The target is a protein-tyrosine-phosphatase from Agaricomycetes.

Target sequence: MLSLPTPSWQKARAATFRPVDLPGLKQGRTPSLILPRLYLGDYFSACDEKEMERLGITHTVTVMEEVPAKMPEMVRHHVPIQDRWDADILQYLDGTTKFIGDALAENPENKVLVHCFMGISRSSTVVCAYVMATSPIYLTAAEAIDIVKVKRGIVNPNTGFRVQLATYGERFIGNRTQTQSSTVASERRRSSRISEGIAARIRRLKTGSVIVPATDLTVEQVGEK

Starting minibinder sequence: MLSEEEKEEIIEEIKEIKSILTELFEKKLKKMAKNIKNKEYIQEKMLELNSILMKYEELKELL

Here is the predicted structure of the unmutated complex.
């Protein structure tokens, strides 16, 4: 019986996912200190009573559909939300920012953990919003994300949350000691068409099918749905 | 060459793909999270997914 050669695309995919090359693997396993007394972490840290006691966490913001059953007793703010681009996180950001700010102002011993399942998208969005809201200078969503990524390299708000962070930040443009120079991104975009066959194939991905993404040279997403 | 409408359709589908993958991984791996022995495996797999999603973000910028 003859064995078949391994296709070259399988070799390329295997090389892409080598675990030793994954950025932030070790950093993502423990809570990250983002600002004084403000931590960003995952489900496992939030459920670890010894770790929470060791850090002195007194308040949590849980940014996931369900509050984990095993969490220690703490003052909690729950944001019941999925990690989806079309999930409305913006509606919660005033509430989470107020909760974090109030907790930290109430008592200098208070410490806040913001968490979701992995501390990558939902909880990082909440922390970015807090950074934007409390910065003495105006920060874009991208700048806030970069600041948080310095402390937790795996931070990656989903595409819809990035747009919602930008919307949240617009309220701060005229209210800070430093105003961004308003250069409208006036890139003119001209493009060609995509076949209906490709569009139909993309829609089938909701059933578990995989498609190769098209090149995107001009993306600033305006609307989320 | 793609029209602006076609580019926007591709971008919308990319956003949906990223969300579907995230939802499926989290749903499956959350069931395993009840057993603390699975912690490192779950963390590794979610970080592998995140690496893939970051690459898609980069590719989106090429449109």
């Amino acid at each position: 019986m003859l064995s078949l050669p391994t296709p070259s695309w399988q070799k390329a995919r295997a090389a892409t996912f080598r675990p030793v090359d994954l950025p932030g693997l070790k950093q993502g396993r423990t809570p990250s200190l983002i600002l004084p007394r403000l931590y960003l972490g995952d489900y496992f840290s939030a459920c670890d009573e010894k770790e929470m006691e060791r850090l002195g966490i007194t308040h949590t913001v849980t940014v996931m559909e369900e509050v984990p059953a095993k969490m220690p007793e703490m003052v909690r703010h729950h944001v019941p939300i999925q990690d989806r681009w079309d999930a409305d996180i913006l509606q919660y950001l005033d509430g989470t920012t107020k909760f974090i700010g109030d907790a930290l102002a109430e008592n200098p011993e208070n410490k806040v953990l913001v968490h979701c399942f992995m501390g990558i998208s939902r909880s990082s969005t909440v922390v970015c919003a807090y950074v934007m809201a409390t910065s003495p200078i105006y920060l874009t969503a991208a700048e806030a994300i970069d600041i948080v990524k310095v402390k937790r390299g795996i931070v990656n708000p989903n595409t819809g949350f990035r747009v919602q962070l930008a919307t949240y930040g617009e309220r701060f443009i005229g209210n800070r000691t430093q105003t961004q120079s308003s250069t409208v991104a006036s890139e003119r975009r001209r493009s060609s068409r995509i076949s209906e066959g490709i569009a139909a194939r993309i829609r089938r991905l909701k059933t578990g099918s995989v498609i190769v993404p098209a090149t995107d040279l001009t993306v600033e997403q305006v609307g989320e749905k | 060459m793609l029209s602006e409408e076609e580019k926007e359709e591709i971008i919308e589908e990319i956003k949906e793909i990223k969300s579907i993958l995230t939802e499926l991984f989290e749903k499956k791996l959350k069931k395993m999270a009840k057993n603390i022995k699975n912690k490192e495996y779950i963390q590794e797999k979610m970080l592998e997914l995140n690496s893939i999603l970051m690459k898609y973000e980069e590719l989106k910028e090429l449109l």

All structures and binding changes described here are computed predictions, not laboratory measurements.

## Trial 1: L29M

Leu29, in the binder's first helix, rests against Phe117 in a target loop, and L29M replaces its branched side chain with a longer, unbranched one. The predicted effect is strongly positive, and this variant becomes the baseline, the design against which new changes are judged.

Met29 still meets Phe117, but the binder shifts, bringing its Phe25 against target Met118 and its Met46 against target Phe44. Flexible methionine may fit the aromatic ring better and let neighboring hydrophobic side chains settle onto the target.

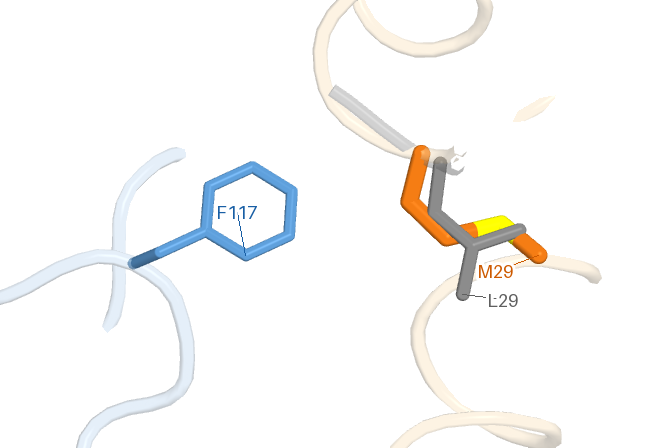
L29M beside target Phe117, with the old side chain in gray, the new one in orange and the target in blue. These views use one predicted model apiece and draw its polar contacts as dashes; the description keeps to bonds found in a majority of the models.

## Trial 2: E12L

Earlier in the same helix, Glu12 only grazes target Trp85, and E12L exchanges its carboxylate for a hydrocarbon side chain. The variant is expected to be a stronger binder, so the change joins the baseline.

Leu12 now packs against Trp85, whose broad indole ring probably favors a nonpolar neighbor. The gain comes even though the accompanying shift places binder Glu16 near the like charge of target Asp86.

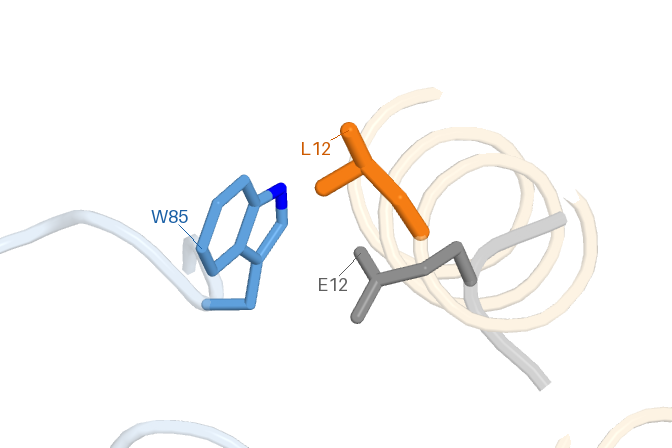
E12L next to target Trp85.

## Trial 3: A33G

Ala33 of the first helix sits among target Tyr43, Phe44 and Phe117, and A33G removes its methyl group. This is predicted to be severely damaging, and the baseline keeps alanine.

No reliable bound arrangement emerges, so the new contacts are unknown. Glycine plausibly leaves a gap among the aromatic rings, and its backbone freedom may also loosen the helix.

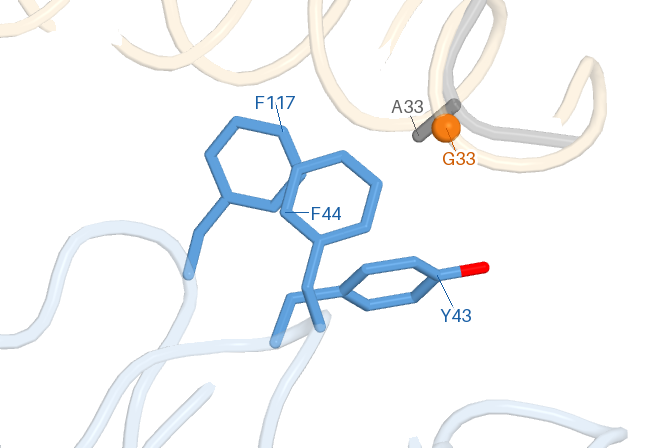
A33G overlaid on the baseline pose, with target Tyr43, Phe44 and Phe117.

## Trial 4: M29G

M29G removes the side chain of binder Met29, which lies against target Phe117. A far weaker binder is expected, and methionine stays.

This variant cannot be placed on the target with confidence either. Leucine and methionine both reach Phe117 and both favor helices, whereas glycine does neither, so lost packing and a less stable helix are both reasonable explanations.

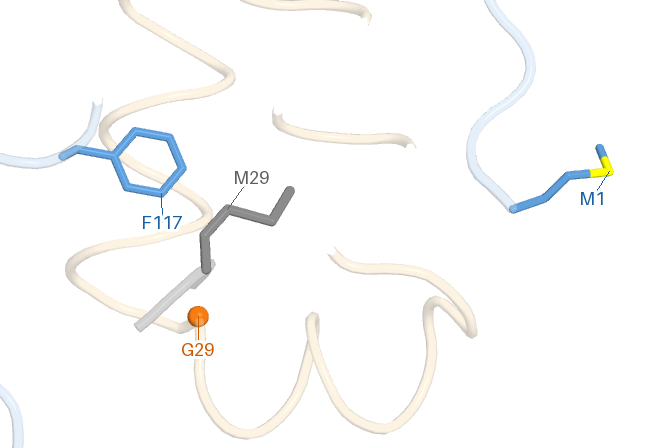
M29G with target Met1 and Phe117.

## Trial 5: M54I

In the binder's second helix, Met54 makes glancing contact with target Asn156, and M54I substitutes a shorter, branched side chain. The predicted effect is neutral, leaving the baseline as it is.

Although the binder moves, Ile54 also just brushes Asn156. So marginal a contact probably gives the target little basis for preferring either shape.

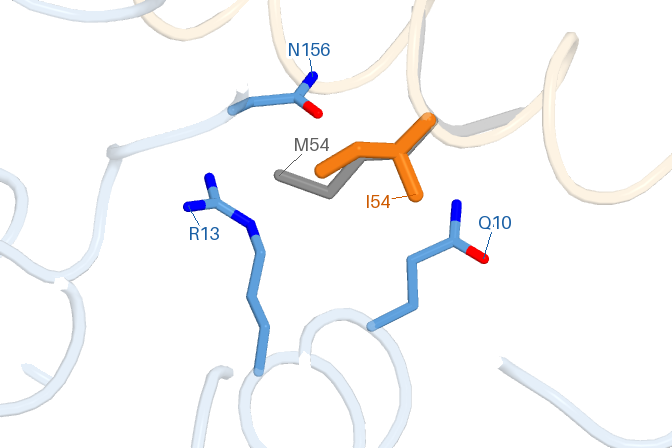
M54I near target Gln10, Arg13 and Asn156, with the old binder overlaid on the new pose.

## Trial 6: E26D

Glu26, in the first helix, leans on target Phe117 and forms a salt bridge with target Arg122. E26D keeps the charge but shortens the side chain by one methylene group. The predicted effect is strongly negative, and the change is dropped.

There is no trustworthy pose to inspect. Aspartate may be too short to reach Arg122 while lying along Phe117, and it is also a poorer helix former. A chemically conservative change can still be a large geometric one.

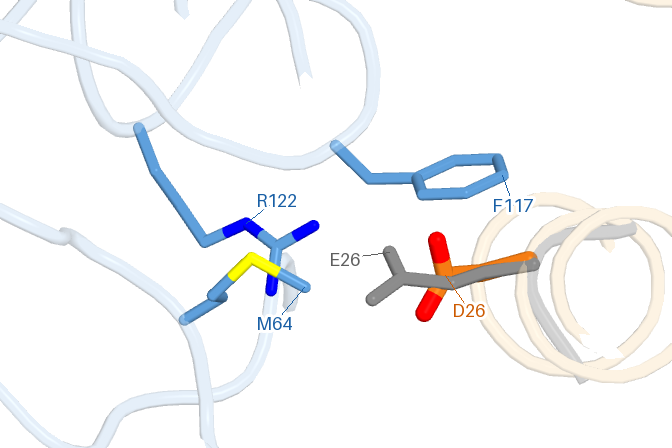
E26D overlaid on the baseline pose, with target Met64, Phe117 and Arg122.

## Trial 7: K45I

Lys45 in the second helix has no consistent contact with the target, and K45I turns it into a hydrophobic residue. The variant is expected to be a much weaker binder, so lysine remains.

Ile45 finds no steady partner either, yet the binder shifts. Its Lys15 leaves target Trp85, and its Glu16 loses a salt bridge with target Arg84 while moving away from Asp86. Local contacts do not explain these distant effects, though isoleucine may alter how the helices sit together.

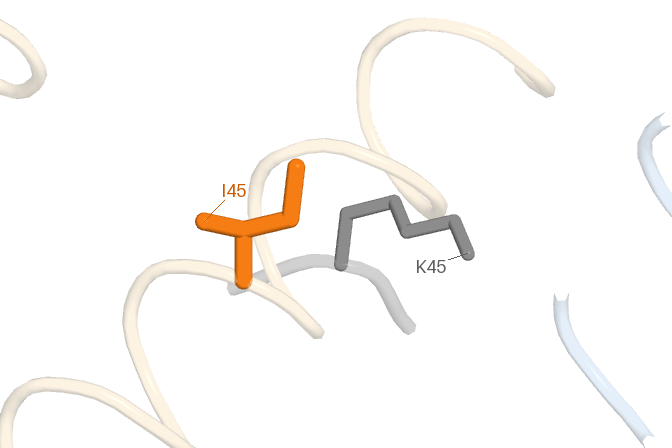
K45I with the old binder overlaid on the new pose and no target residue near enough to draw.

## Trial 8: K15E

Lys15 of the first helix lies against target Trp85 and Thr159, and K15E reverses its charge. This change is predicted to be advantageous and enters the baseline alongside E12L/L29M.

Glu15 preserves that packing and adds a hydrogen bond to Thr159, while binder Leu12 gains contact with target Arg201. A carboxylate is a good acceptor for a threonine hydroxyl, which likely contributes to the gain. Removing a positive charge in the neighborhood of Arg201 may help too.

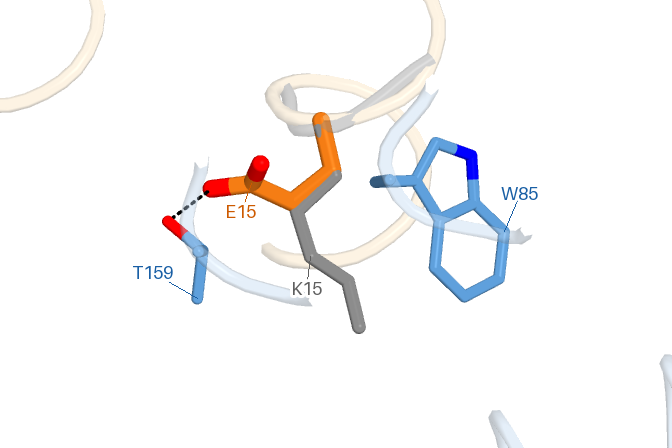
K15E with target Trp85 and Thr159, the old binder overlaid on the new pose.

## Trial 9: I20Y

I20Y puts an aromatic ring in place of Ile20, a first-helix residue without a regular partner on the target. The change is predicted to be tolerated, with no real gain, and is not carried forward.

Tyr20 likewise makes no lasting contact, which suggests that the extra bulk lies outside the interface.

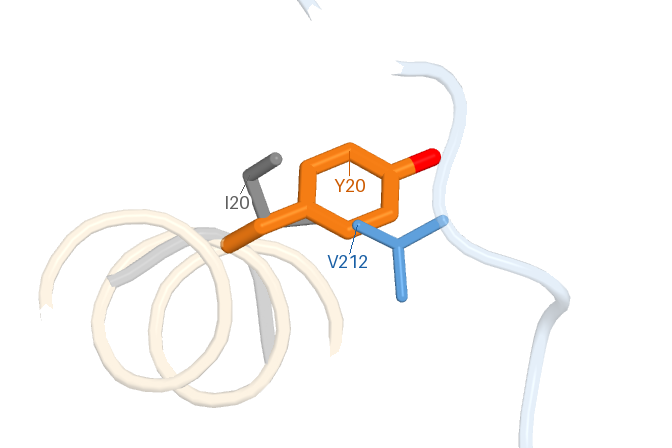
I20Y and target Val212, with the old binder overlaid on the new pose.

## Trial 10: E15W

Binder Glu15 touches target Trp85 and Thr159 and hydrogen-bonds to the latter, and E15W replaces it with a bulky indole. The predicted effect is negative, so the baseline retains glutamate.

Trp15 keeps the packing and extends to target Gly160 and Ile198, but the hydrogen bond is gone. As the pose changes, binder Glu40, Glu44 and Met54 meet target Arg29, Leu22 and Asn156, respectively, while binder Gln43 loses its hydrogen bond to the Arg29 backbone. The added packing apparently fails to repay the lost polar interactions.

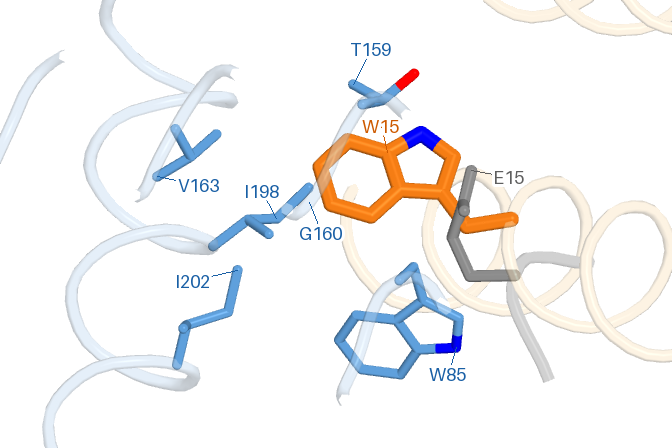
E15W among target Trp85, Thr159, Gly160, Val163, Ile198 and Ile202.

## Trial 11: L12I

Binder Leu12 contacts target Trp85 and Arg201, and L12I moves its branch point closer to the backbone. The variant is expected to bind about as well as the baseline, which keeps leucine.

Ile12 holds the same partners and also reaches target Ile198. Taken with the earlier glutamate, this suggests that nonpolar character matters more here than exact shape.

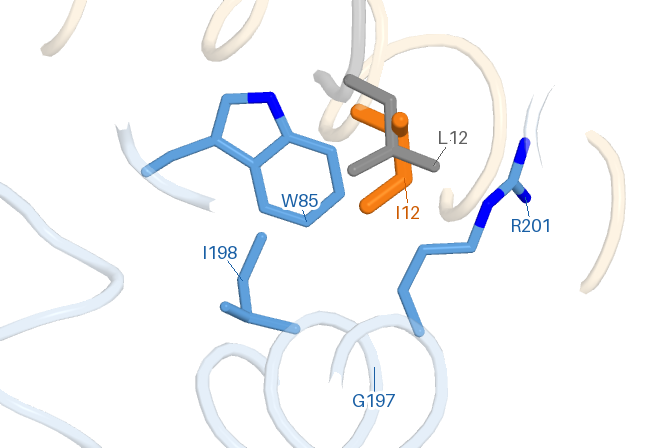
L12I with target Trp85, Gly197, Ile198 and Arg201.

## Trial 12: K39Y

Lys39, in the second helix, rests on target Phe44, and K39Y trades its flexible, charged chain for a rigid ring. The change is predicted to be highly damaging and is left out.

Tyr39 touches target Arg29 as well as Phe44, but the binder is displaced: its Ile42 comes off target Phe117 and its Gln43 comes off Phe44. The ring may act as a wedge, making a contact of its own at the expense of its neighbors.

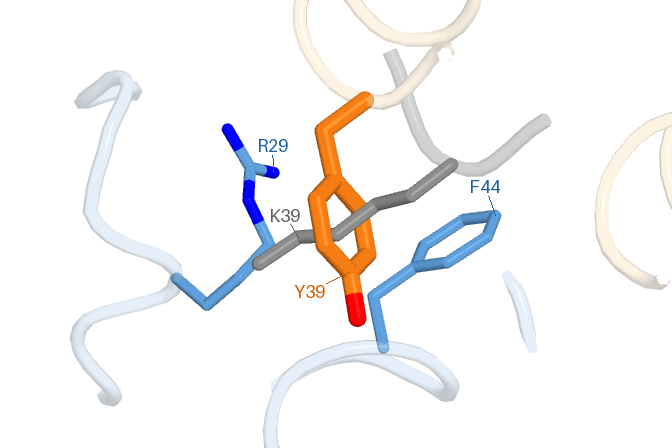
K39Y beside target Arg29 and Phe44.

## Trial 13: K30M

Lys30 of the first helix lies along target Phe117, and K30M removes its charge while keeping a long, flexible chain. Predicted binding is essentially unchanged, and so the baseline stands.

Met30 reaches target Tyr43 and Met64 in addition to Phe117. The hydrocarbon portion of lysine may already supply the packing that matters, leaving little for methionine to add.

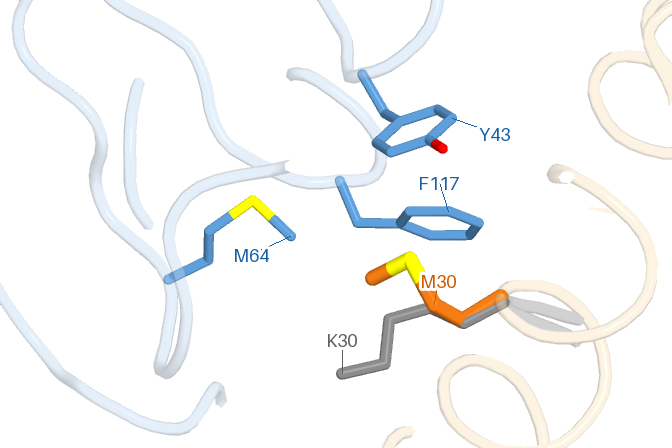
K30M with target Tyr43, Met64 and Phe117.

## Trial 14: E9D

Glu9, early in the first helix, forms a salt bridge with target Arg201, and E9D shortens it. The predicted effect is neutral, and glutamate is retained.

Asp9 maintains the salt bridge. The contrast with E26D shows how much the setting matters: here, toward the end of the interface, the charged partners probably have room to adjust to a shorter reach.

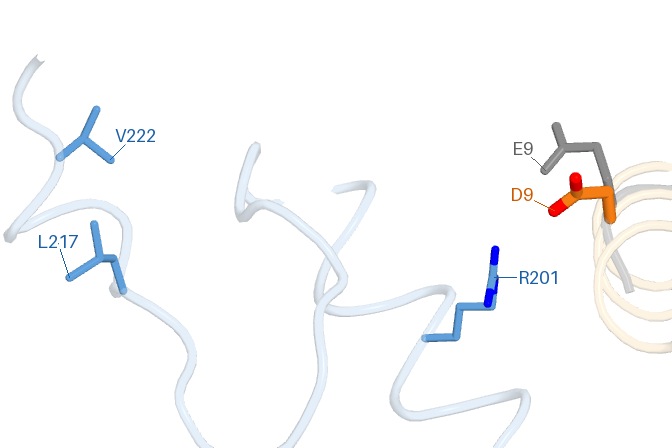
E9D with target Arg201, Leu217 and Val222.

## Trial 15: A33V

In the current baseline, binder Ala33 touches target Tyr43 and Phe44, and A33V enlarges it. Valine is predicted to be tolerated but brings no clear benefit, so alanine stays.

Val33 keeps those contacts and adds target Phe117. Together with the glycine result, this suggests that the site needs a small nonpolar side chain and that a methyl group is enough.

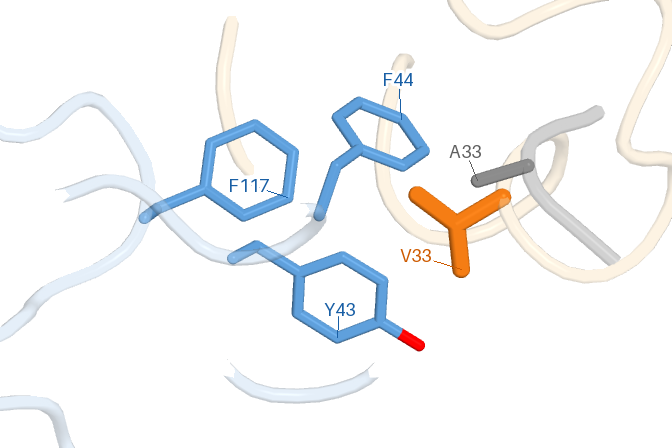
A33V among target Tyr43, Phe44 and Phe117.

## Trial 16: E5M

Glu5, near the beginning of the first helix, has no stable target contact, and E5M makes it nonpolar. The variant is expected to be neither a stronger nor a weaker binder and is not adopted.

Met5 also fails to engage the target consistently, so its hydrophobic surface presumably goes unused.

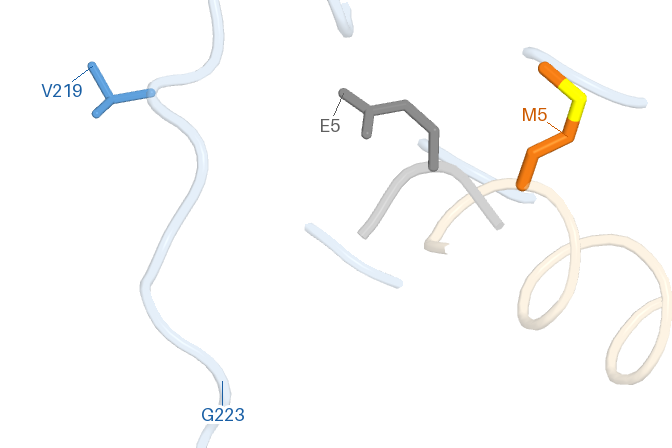
E5M with target Val219 and Gly223.

## The resulting design

The best design of the series carries E12L/K15E/L29M. It is expected to be a much stronger binder than the starting sequence, and its interface is predicted with confidence.

Final sequence: MLSEEEKEEIILEIEEIKSILTELFEKKMKKMAKNIKNKEYIQEKMLELNSILMKYEELKELL

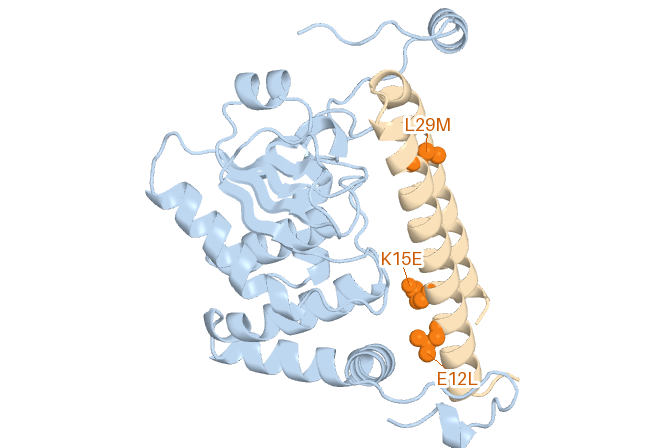
The whole final complex, with the target in pale blue, the binder in pale orange and side chains that differ from the start as orange spheres.

## What this target wants

The predictions favor well-fitted nonpolar packing around target Tyr43, Phe44, Phe117 and Met118. On the binder, that means methionine at position 29, alanine or valine at 33, and flexible chains at 30 (lysine or methionine) and 39 (lysine). Position 26 favors the full length of glutamate, which pairs with target Arg122.

Around target Trp85, they favor leucine or isoleucine at binder position 12 and glutamate at 15, hydrogen-bonded to target Thr159. Either acidic residue at 9 can pair with target Arg201. The modelled interface also includes salt bridges from binder Glu16 and Glu23 to target Arg84, and hydrogen bonds from binder Ser19, Gln43 and Asn50, although no trial varies these positions.

The predictions disfavor glycine at 29 or 33, aspartate at 26, tryptophan at 15, tyrosine at 39 and isoleucine at 45, even though that last position has no steady target contact. Extra contact alone brings no reliable predicted gain, especially when it displaces existing packing or hydrogen bonds.